Interviewer: The target is an F-box protein from Trueperella, with this sequence: MATRSEILQAIRELAFLDPTSLLKAAQTSADWLTAAWDDVLPKDATMAEIISAGRTLHAEHPSWEIRAGDVAHQIRVSRREKEDAKRRQAGYYSTLPPESRDGCVPMPAGWKQDLLNKINRKENSNE

The binder is a nanobody of 112 residues, starting from this sequence: EVQLVESGGGLVQAGGSLRLSCVASGITISNDLLAWYRQPPGNERDWVATIKDDATRYADSVKGRFTVSRDNAKNTLYLQMNSLEPEDTATYYCWDFDTMIWGQGTLVTVSS

Predicted structure:
């Protein structure tokens, strides 16, 4: 859970990427900016999540202003992607033959790539 | 007492150069996020340049003409201004994010 001080530190890291909007806002009133971000961000957001989300937004949209609402949304997206990755990995192990789950049976060559290809095709068909 | 003091402003003809200095006292600025701003007469204070560690960013209006740098041994931020134009006329301020402190400003006047 990020404190107000940690939110300001995250804003510092992101303000370098957005000098015309976020940096200007911080110099106008850092306390008000921090409070506004605290109100908008998920209440259990960490400083690391805030910085990572802002950097992801900037990498994908270099000309965008870095806004608290977009950062909050990106945190939720990143958390969902992490949970989806965990489920795919868990699903992979549950599709192994019972013998290979105890480590006695060698896996055929290329099995990781074959499984990843099946997972990726399934995600694409759900578009 | 924590202070930022700008110097190096003055009157210069268009096409000329100036180097502004911002000397910090009472704090060490070696790891700080530092910025230059300028306030043209009768206008709002506008962002000019930012330095964080070794990385720099510039406003589009000054790219290629201005260079921000930091000398940690002298605890000083610099702004090298080349190919000056009348539109660069402003009071220039340094600002430190980490302390939220502004300098007093130094006036740059560029005549045609």
């Amino acid at each position: 859970m990020a404190t107000r001080s940690e939110i300001l530190q995250a804003i510092r890291e992101l303000a370098f990427l957005d000098p015309t909007s976020l940096l200007k806002a911080a110099q106008t009133s850092a306390d008000w900016l921090t409070a506004a971000w605290d109100d908008v961000l998920p209440k259990d957001a960490t400083m690391a999540e805030i910085i990572s989300a802002g950097r992801t937004l900037h990498a994908e949209h270099p000309s965008w202003e870095i806004r608290a609402g977009d950062v909050a949304h990106q945190i939720r997206v990143s958390r969902r992607e992490k949970e989806d990755a965990k489920r795919r990995q868990a699903g992979y192990y549950s599709t192994l033959p019972p013998e290979s789950r105890d480590g006695c049976v060698p896996m055929p060559a290329g099995w990781k790539q074959d499984l990843l290809n099946k997972i990726n095709r399934k995600e694409n068909s759900n578009e | 007492e924590v202070q930022l003091v700008e110097s190096g402003g003055g009157l210069v003809q268009a096409g000329g150069s100036l180097r502004l200095s911002c000397v910090a006292s009472g704090i060490t600025i070696s790891n700080d996020l530092l910025a230059w701003y300028r306030q043209p007469p009768g206008n709002e204070r506008d962002w000019v340049a930012t330095i964080k560690d070794d990385a720099t960013r510039y406003a589009d209006s000054v790219k290629g003409r201005f260079t921000v740098s930091r000398d940690n041994a002298k605890n000083t931020l610099y702004l090298q201004m080349n190919s000056l134009e009348p539109e660069d006329t402003a009071t220039y301020y340094c600002w430190d994010f980490d302390t939220m402190i502004w300098g007093q400003g130094t006036l740059v006047t560029v005549s045609s």

With residues numbered sequentially along each chain, rather than by an antibody scheme, where do the two meet?

Designer: On a helical face of the target. The structures and binding effects I describe are all computed predictions, not experimental findings.

The target's Phe16 is surrounded by the binder's Leu33 in CDR1 and Thr50, Lys52, Ala55 and Arg57 in CDR2. From CDR3, Trp95 and Phe97 cover a patch around target Leu23. Binder Asp98, Lys52 and Glu44 form salt bridges with target Arg12, Glu13 and Lys24, respectively. Each design is built on and compared with the best so far, which I call the template.

Interviewer: Can you tell me whether T50W damages the interface?

Designer: Yes, predicted binding suffers badly. Binder Thr50 rests against target Phe16, and with tryptophan there the nanobody has no reliable placement. I infer that the double ring is too bulky for this space.

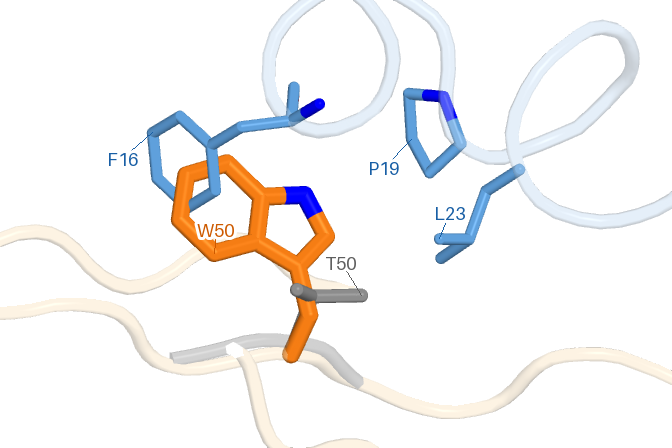
T50W is overlaid on the template's pose, with the old side chain in gray, the new one in orange, and target Phe16, Pro19 and Leu23 in blue. Each close-up shows one of several predicted models, with close polar atoms joined by dashes; some don't hold up in repeat predictions, and the text doesn't count them.

Interviewer: How would you classify A55S: enhancing, neutral or detrimental?

Designer: Neutral for predicted affinity. Alanine and serine both lie against target Phe16, so the added hydroxyl seems to offer little. The template keeps Ala55.

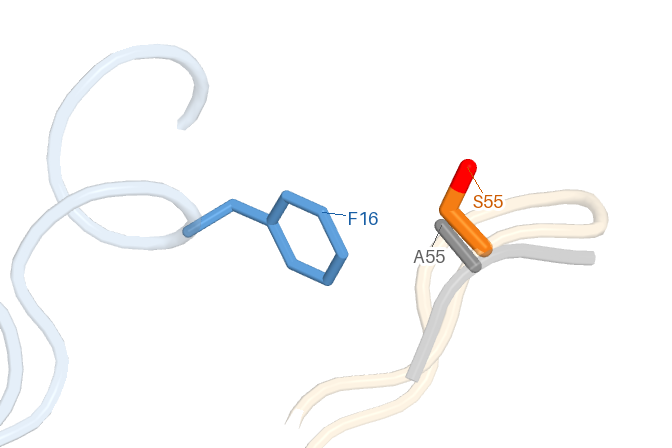
A55S is shown beside target Phe16.

Interviewer: So if I introduce D98E, does binding go down?

Designer: Yes, it is predicted to drop. Binder Asp98 leans on target Arg12 and forms a salt bridge with it, whereas glutamate finds no lasting partner. Binder Lys52 gains packing against target Glu13, but that does not compensate. Since the charge is unchanged, the extra methylene probably puts the carboxylate out of position.

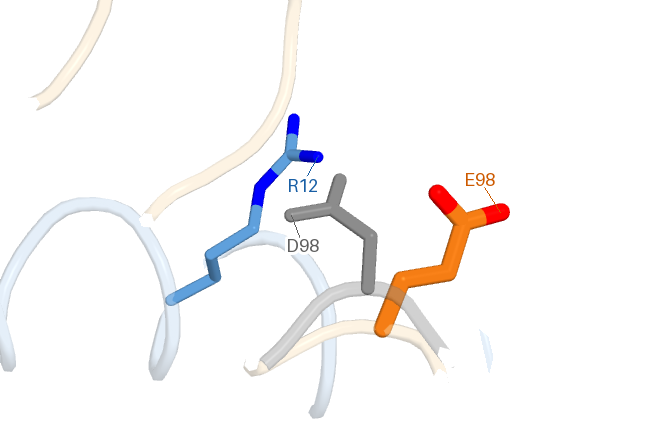
D98E is shown with target Arg12.

Interviewer: Do D32Q and M100V together harm the interface?

Designer: Yes, modelled binding suffers greatly. Binder position 32 only grazes target Arg12 with either residue. Binder Met100 touches target Ala30, while valine touches the whole stretch from Gln27 to Ala30. That wider contact does not explain the loss, and I cannot assign it to either substitution.

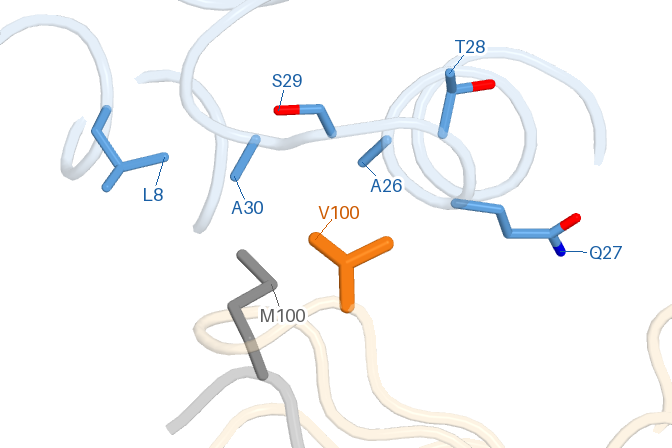
M100V is shown with target Leu8 and Ala26 through Ala30.

Interviewer: How would you class L33G with R57S?

Designer: Strongly detrimental, by prediction. Binder Leu33 sits against target Arg12 and Phe16. Binder Arg57 lies along target Phe16 and Leu17 and hydrogen bonds to the Phe16 backbone. With both shortened, no dependable pose emerges. Stripping away the cover around Phe16 is a plausible cause, though the two effects cannot be separated.

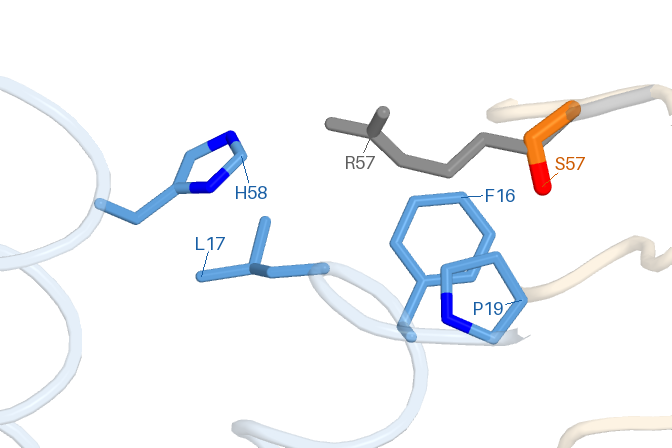
R57S is overlaid on the template's pose near target Phe16, Leu17, Pro19 and His58.

Interviewer: If I introduce L33R and A35N, does binding fall?

Designer: Yes, it is expected to fall steeply. In the template, binder Leu33 meets target Arg12 and Phe16, and binder Ala35 just brushes target Leu23. The new design cannot be placed with confidence. Arginine might repel Arg12, or asparagine might be too large and polar beside Leu23.

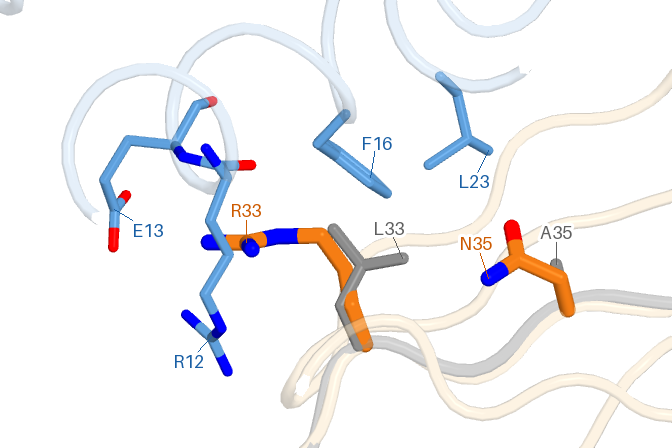
L33R and A35N are overlaid on the template's pose with target Arg12, Glu13, Phe16 and Leu23.

Interviewer: Does L33K alone damage the interface?

Designer: Yes, predicted binding suffers severely. Leucine's contacts with target Arg12 and Phe16 give way to an uncertain pose, and this time binder position 33 alone is responsible. A positive charge probably suits neither the nonpolar ring of Phe16 nor the positive Arg12.

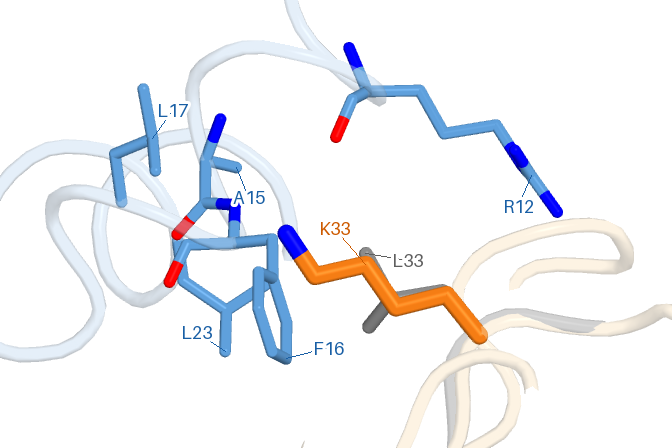
L33K is overlaid on the template's pose among target Arg12, Ala15, Phe16, Leu17 and Leu23.

Interviewer: Is N31R with F97Y enhancing, neutral or detrimental?

Designer: Detrimental to computed affinity. Binder position 31 keeps its hydrogen bond to target Arg12, which it makes through its backbone. Binder Phe97 nestles among target Leu8, Ile11, Arg12, Leu23 and Ala26. Tyrosine adds hydrogen bonds to the backbones of Leu8 and Arg12 but loses Ile11. Burying a hydroxyl may cost more than those bonds return, although the binder's new Arg31 could also be responsible.

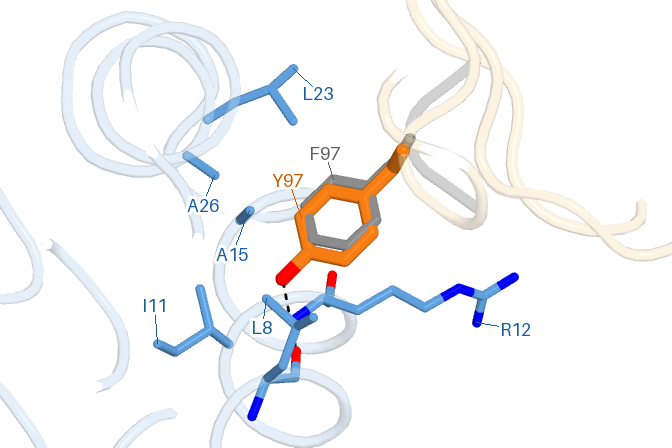
F97Y is shown among target Leu8, Ile11, Arg12, Ala15, Leu23 and Ala26.

Interviewer: With L33F and A55G, does binding go down?

Designer: No, it is predicted to go up, and this design becomes the template. Binder Phe33 keeps leucine's contacts with target Arg12 and Phe16 and also reaches Ala15 and Leu23. Binder Gly55 largely gives up alanine's contact with Phe16. Elsewhere, binder Lys52 presses against target Glu13 but nears the like charge of Arg12, and binder Glu44 loses its salt bridge to target Lys24. The ring plausibly fills a nonpolar hollow, but this pair alone cannot establish which substitution helps.

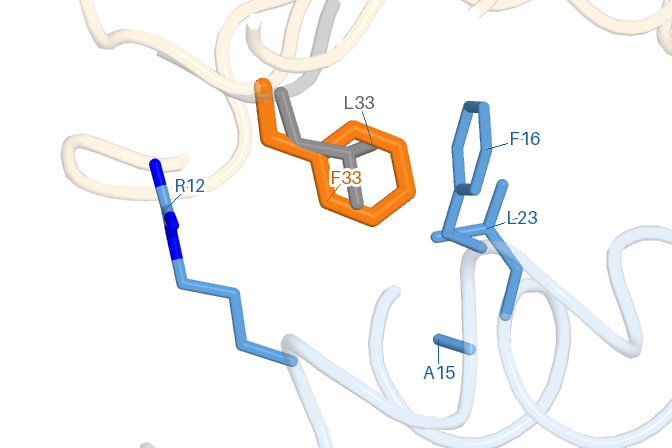
L33F is shown with target Arg12, Ala15, Phe16 and Leu23.

Interviewer: Would I51L hurt the interface?

Designer: Yes, modelled binding suffers. Binder Ile51 only skims target Phe16, and leucine makes no persistent contact. So small a contact hardly explains the result. Isoleucine's shape may help support the neighbouring CDR2 residues.

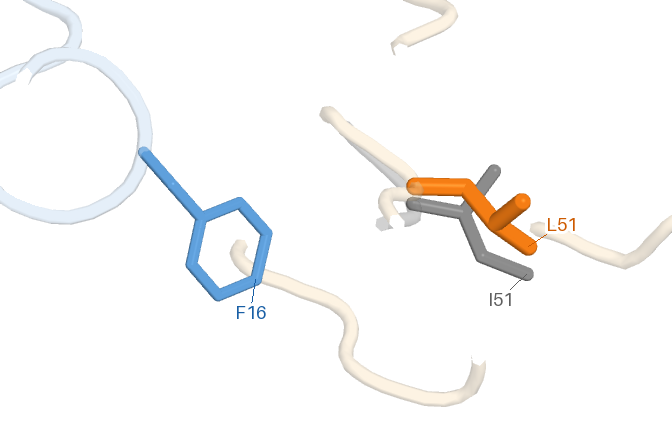
I51L is shown near target Phe16.

Interviewer: How do you classify F33G with F97Y?

Designer: Highly detrimental in the prediction. Binder Phe33 covers target Arg12, Ala15, Phe16 and Leu23, while binder Phe97 shares Arg12 and Leu23 and extends to Leu8 and Ala26. With both changed, no convincing pose remains. Removing one ring and adding a hydroxyl to the other probably disrupts a shared nonpolar core.

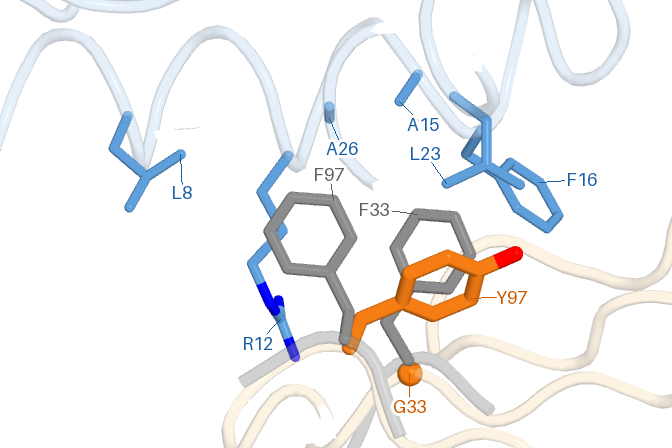
F33G and F97Y are overlaid on the template's pose with target Leu8, Arg12, Ala15, Phe16, Leu23 and Ala26.

Interviewer: And if I introduce T56N, does binding drop?

Designer: Yes, predicted binding drops. Either residue scarcely reaches target Phe16. Binder Lys52 is no longer close to target Arg12, but binder Asp54 now approaches target Glu13. That meeting of negative charges may contribute, since the direct contacts offer no explanation.

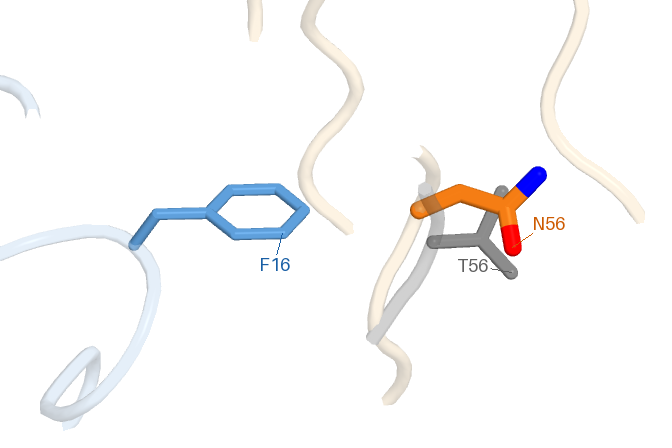
T56N is shown near target Phe16.

Interviewer: Can you tell me whether F33Y with K52H damages the interface?

Designer: Yes, binding is expected to suffer heavily. Binder Phe33 fits against target Arg12, Ala15, Phe16 and Leu23, and binder Lys52 lies across Phe16 and pairs with Glu13. The substituted nanobody has no trustworthy placement. Tyrosine's hydroxyl may not fit the hollow, and the shorter, mostly neutral histidine is unlikely to keep the salt bridge. Either could matter.

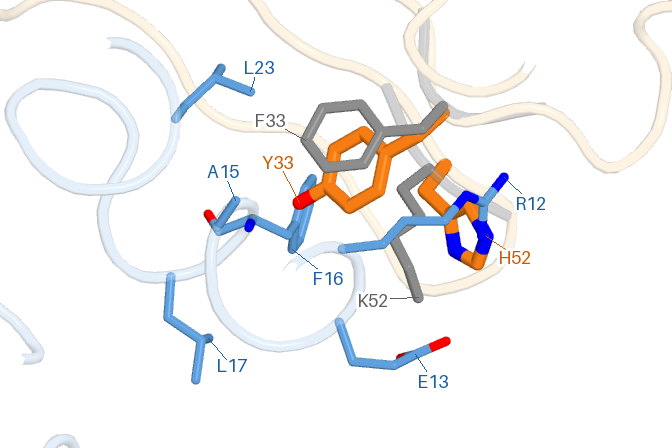
F33Y and K52H are overlaid on the template's pose with target Arg12, Glu13, Ala15, Phe16, Leu17 and Leu23.

Interviewer: What about F33L: enhancing, neutral or detrimental?

Designer: Strongly detrimental to predicted affinity. Leucine holds on to target Arg12 and Phe16 but loses Ala15 and Leu23, while binder Lys52 eases away from target Arg12 and packs less against Glu13. Binder Asp98 and Met100 regain packing against target Arg12 and Ala30, respectively, without making up the difference. Because binder Gly55 stays, this design isolates the value of Phe33, which the template retains.

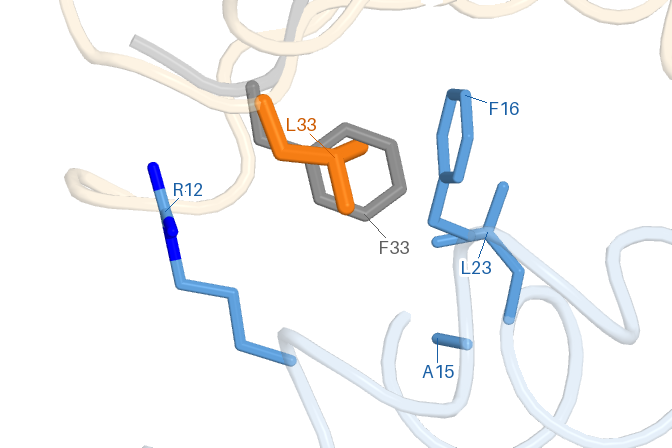
F33L is shown with target Arg12, Ala15, Phe16 and Leu23.

Interviewer: So if I introduce T50I, does binding go down?

Designer: No, computed binding goes up, and this is the new template. Binder Ile50 keeps threonine's contact with target Phe16 and adds Pro19. The salt bridge between binder Glu44 and target Lys24 also returns. Isoleucine branches like threonine but has an ethyl group in place of the hydroxyl. I infer that the space welcomes a little more nonpolar bulk, though much less than tryptophan brings.

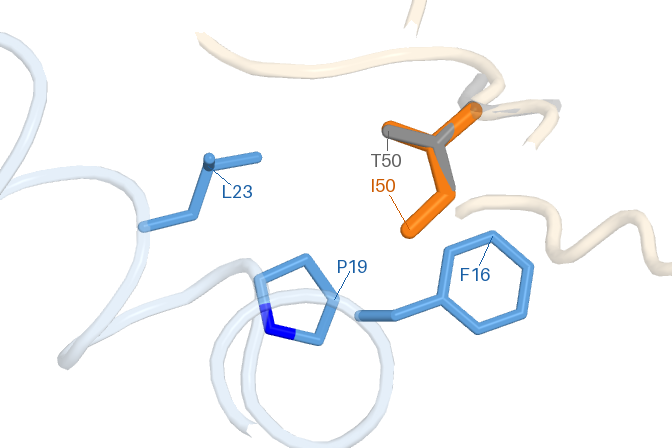
T50I is shown with target Phe16, Pro19 and Leu23.

Interviewer: Does D98K harm the interface?

Designer: Yes, predicted binding suffers. The salt bridge from binder Asp98 to target Arg12 disappears, and lysine forms no stable contact in its place. Taken with the glutamate result, this suggests that both charge and length matter here.

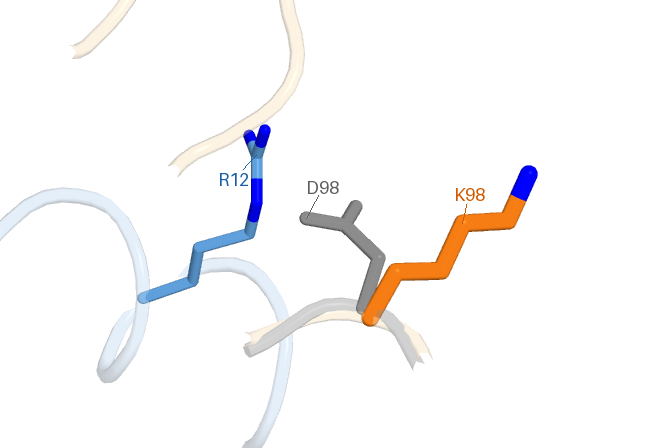
D98K is shown with target Arg12.

Interviewer: How would you classify T56S with F97P?

Designer: Very detrimental, as modelled. Binder Thr56 hardly meets target Phe16, whereas binder Phe97 is seated among target Leu8, Arg12, Leu23 and Ala26. After the substitutions, the pose is unresolved. Proline removes the aromatic ring and constrains the CDR3 backbone, so it is a plausible cause, but serine's share is unknown.

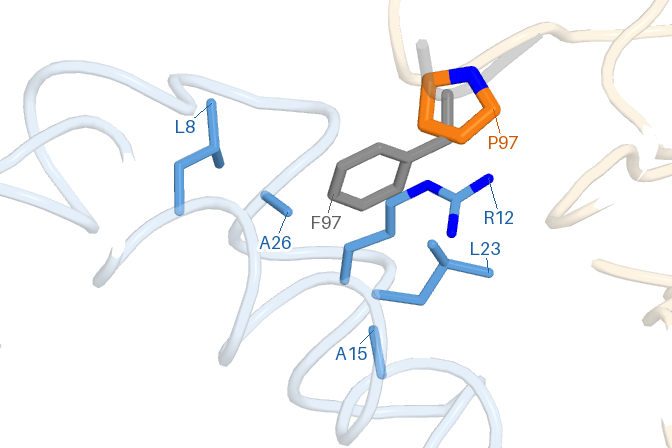
F97P is overlaid on the template's pose among target Leu8, Arg12, Ala15, Leu23 and Ala26.

Interviewer: Which design comes out best overall?

Designer: The one carrying L33F, T50I and A55G. It is predicted to bind far better than the starting nanobody, and its interface is modelled with confidence. Its sequence is: EVQLVESGGGLVQAGGSLRLSCVASGITISNDFLAWYRQPPGNERDWVAIIKDDGTRYADSVKGRFTVSRDNAKNTLYLQMNSLEPEDTATYYCWDFDTMIWGQGTLVTVSS

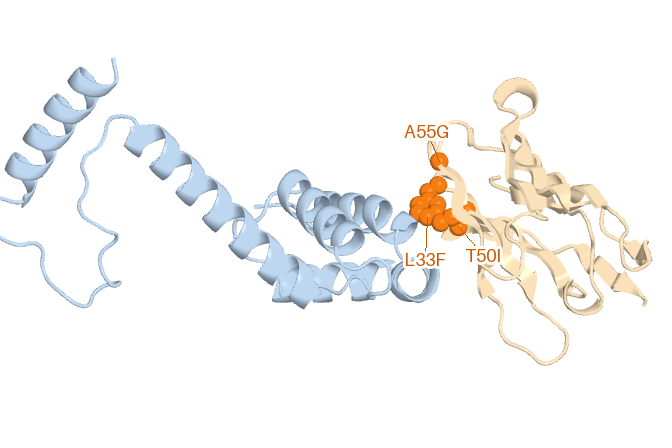
The whole final complex shows the target in pale blue and the binder in pale orange, with the side chains changed by L33F, T50I and A55G as orange spheres.

Interviewer: What does this target want from a binder, then?

Designer: The predictions favor closely fitted nonpolar side chains around target Phe16 and Leu23. In the binder, that means phenylalanine at 33 and a medium, branched isoleucine at 50, each supported by a single substitution. Phe97 also seems worth keeping, although it is only ever changed alongside another residue.

Around that core, they favor the binder's short, acidic Asp98 opposite target Arg12. The best design also keeps binder Lys52 against target Glu13, binder Arg57 on the target's Phe16 backbone, and binder Tyr37, Trp95 and Trp102 around target Gln27, though their individual contributions are untested. Binder position 55 accepts small residues, while Ile51 and Thr56 are preferred to the replacements tried, despite making little contact.

The predictions argue against tryptophan at binder position 50, a smaller or positively charged side chain at 33, and a longer or positive one at 98. They also give no encouragement to adding a hydroxyl to Phe33 or Phe97, though that evidence comes only from paired substitutions.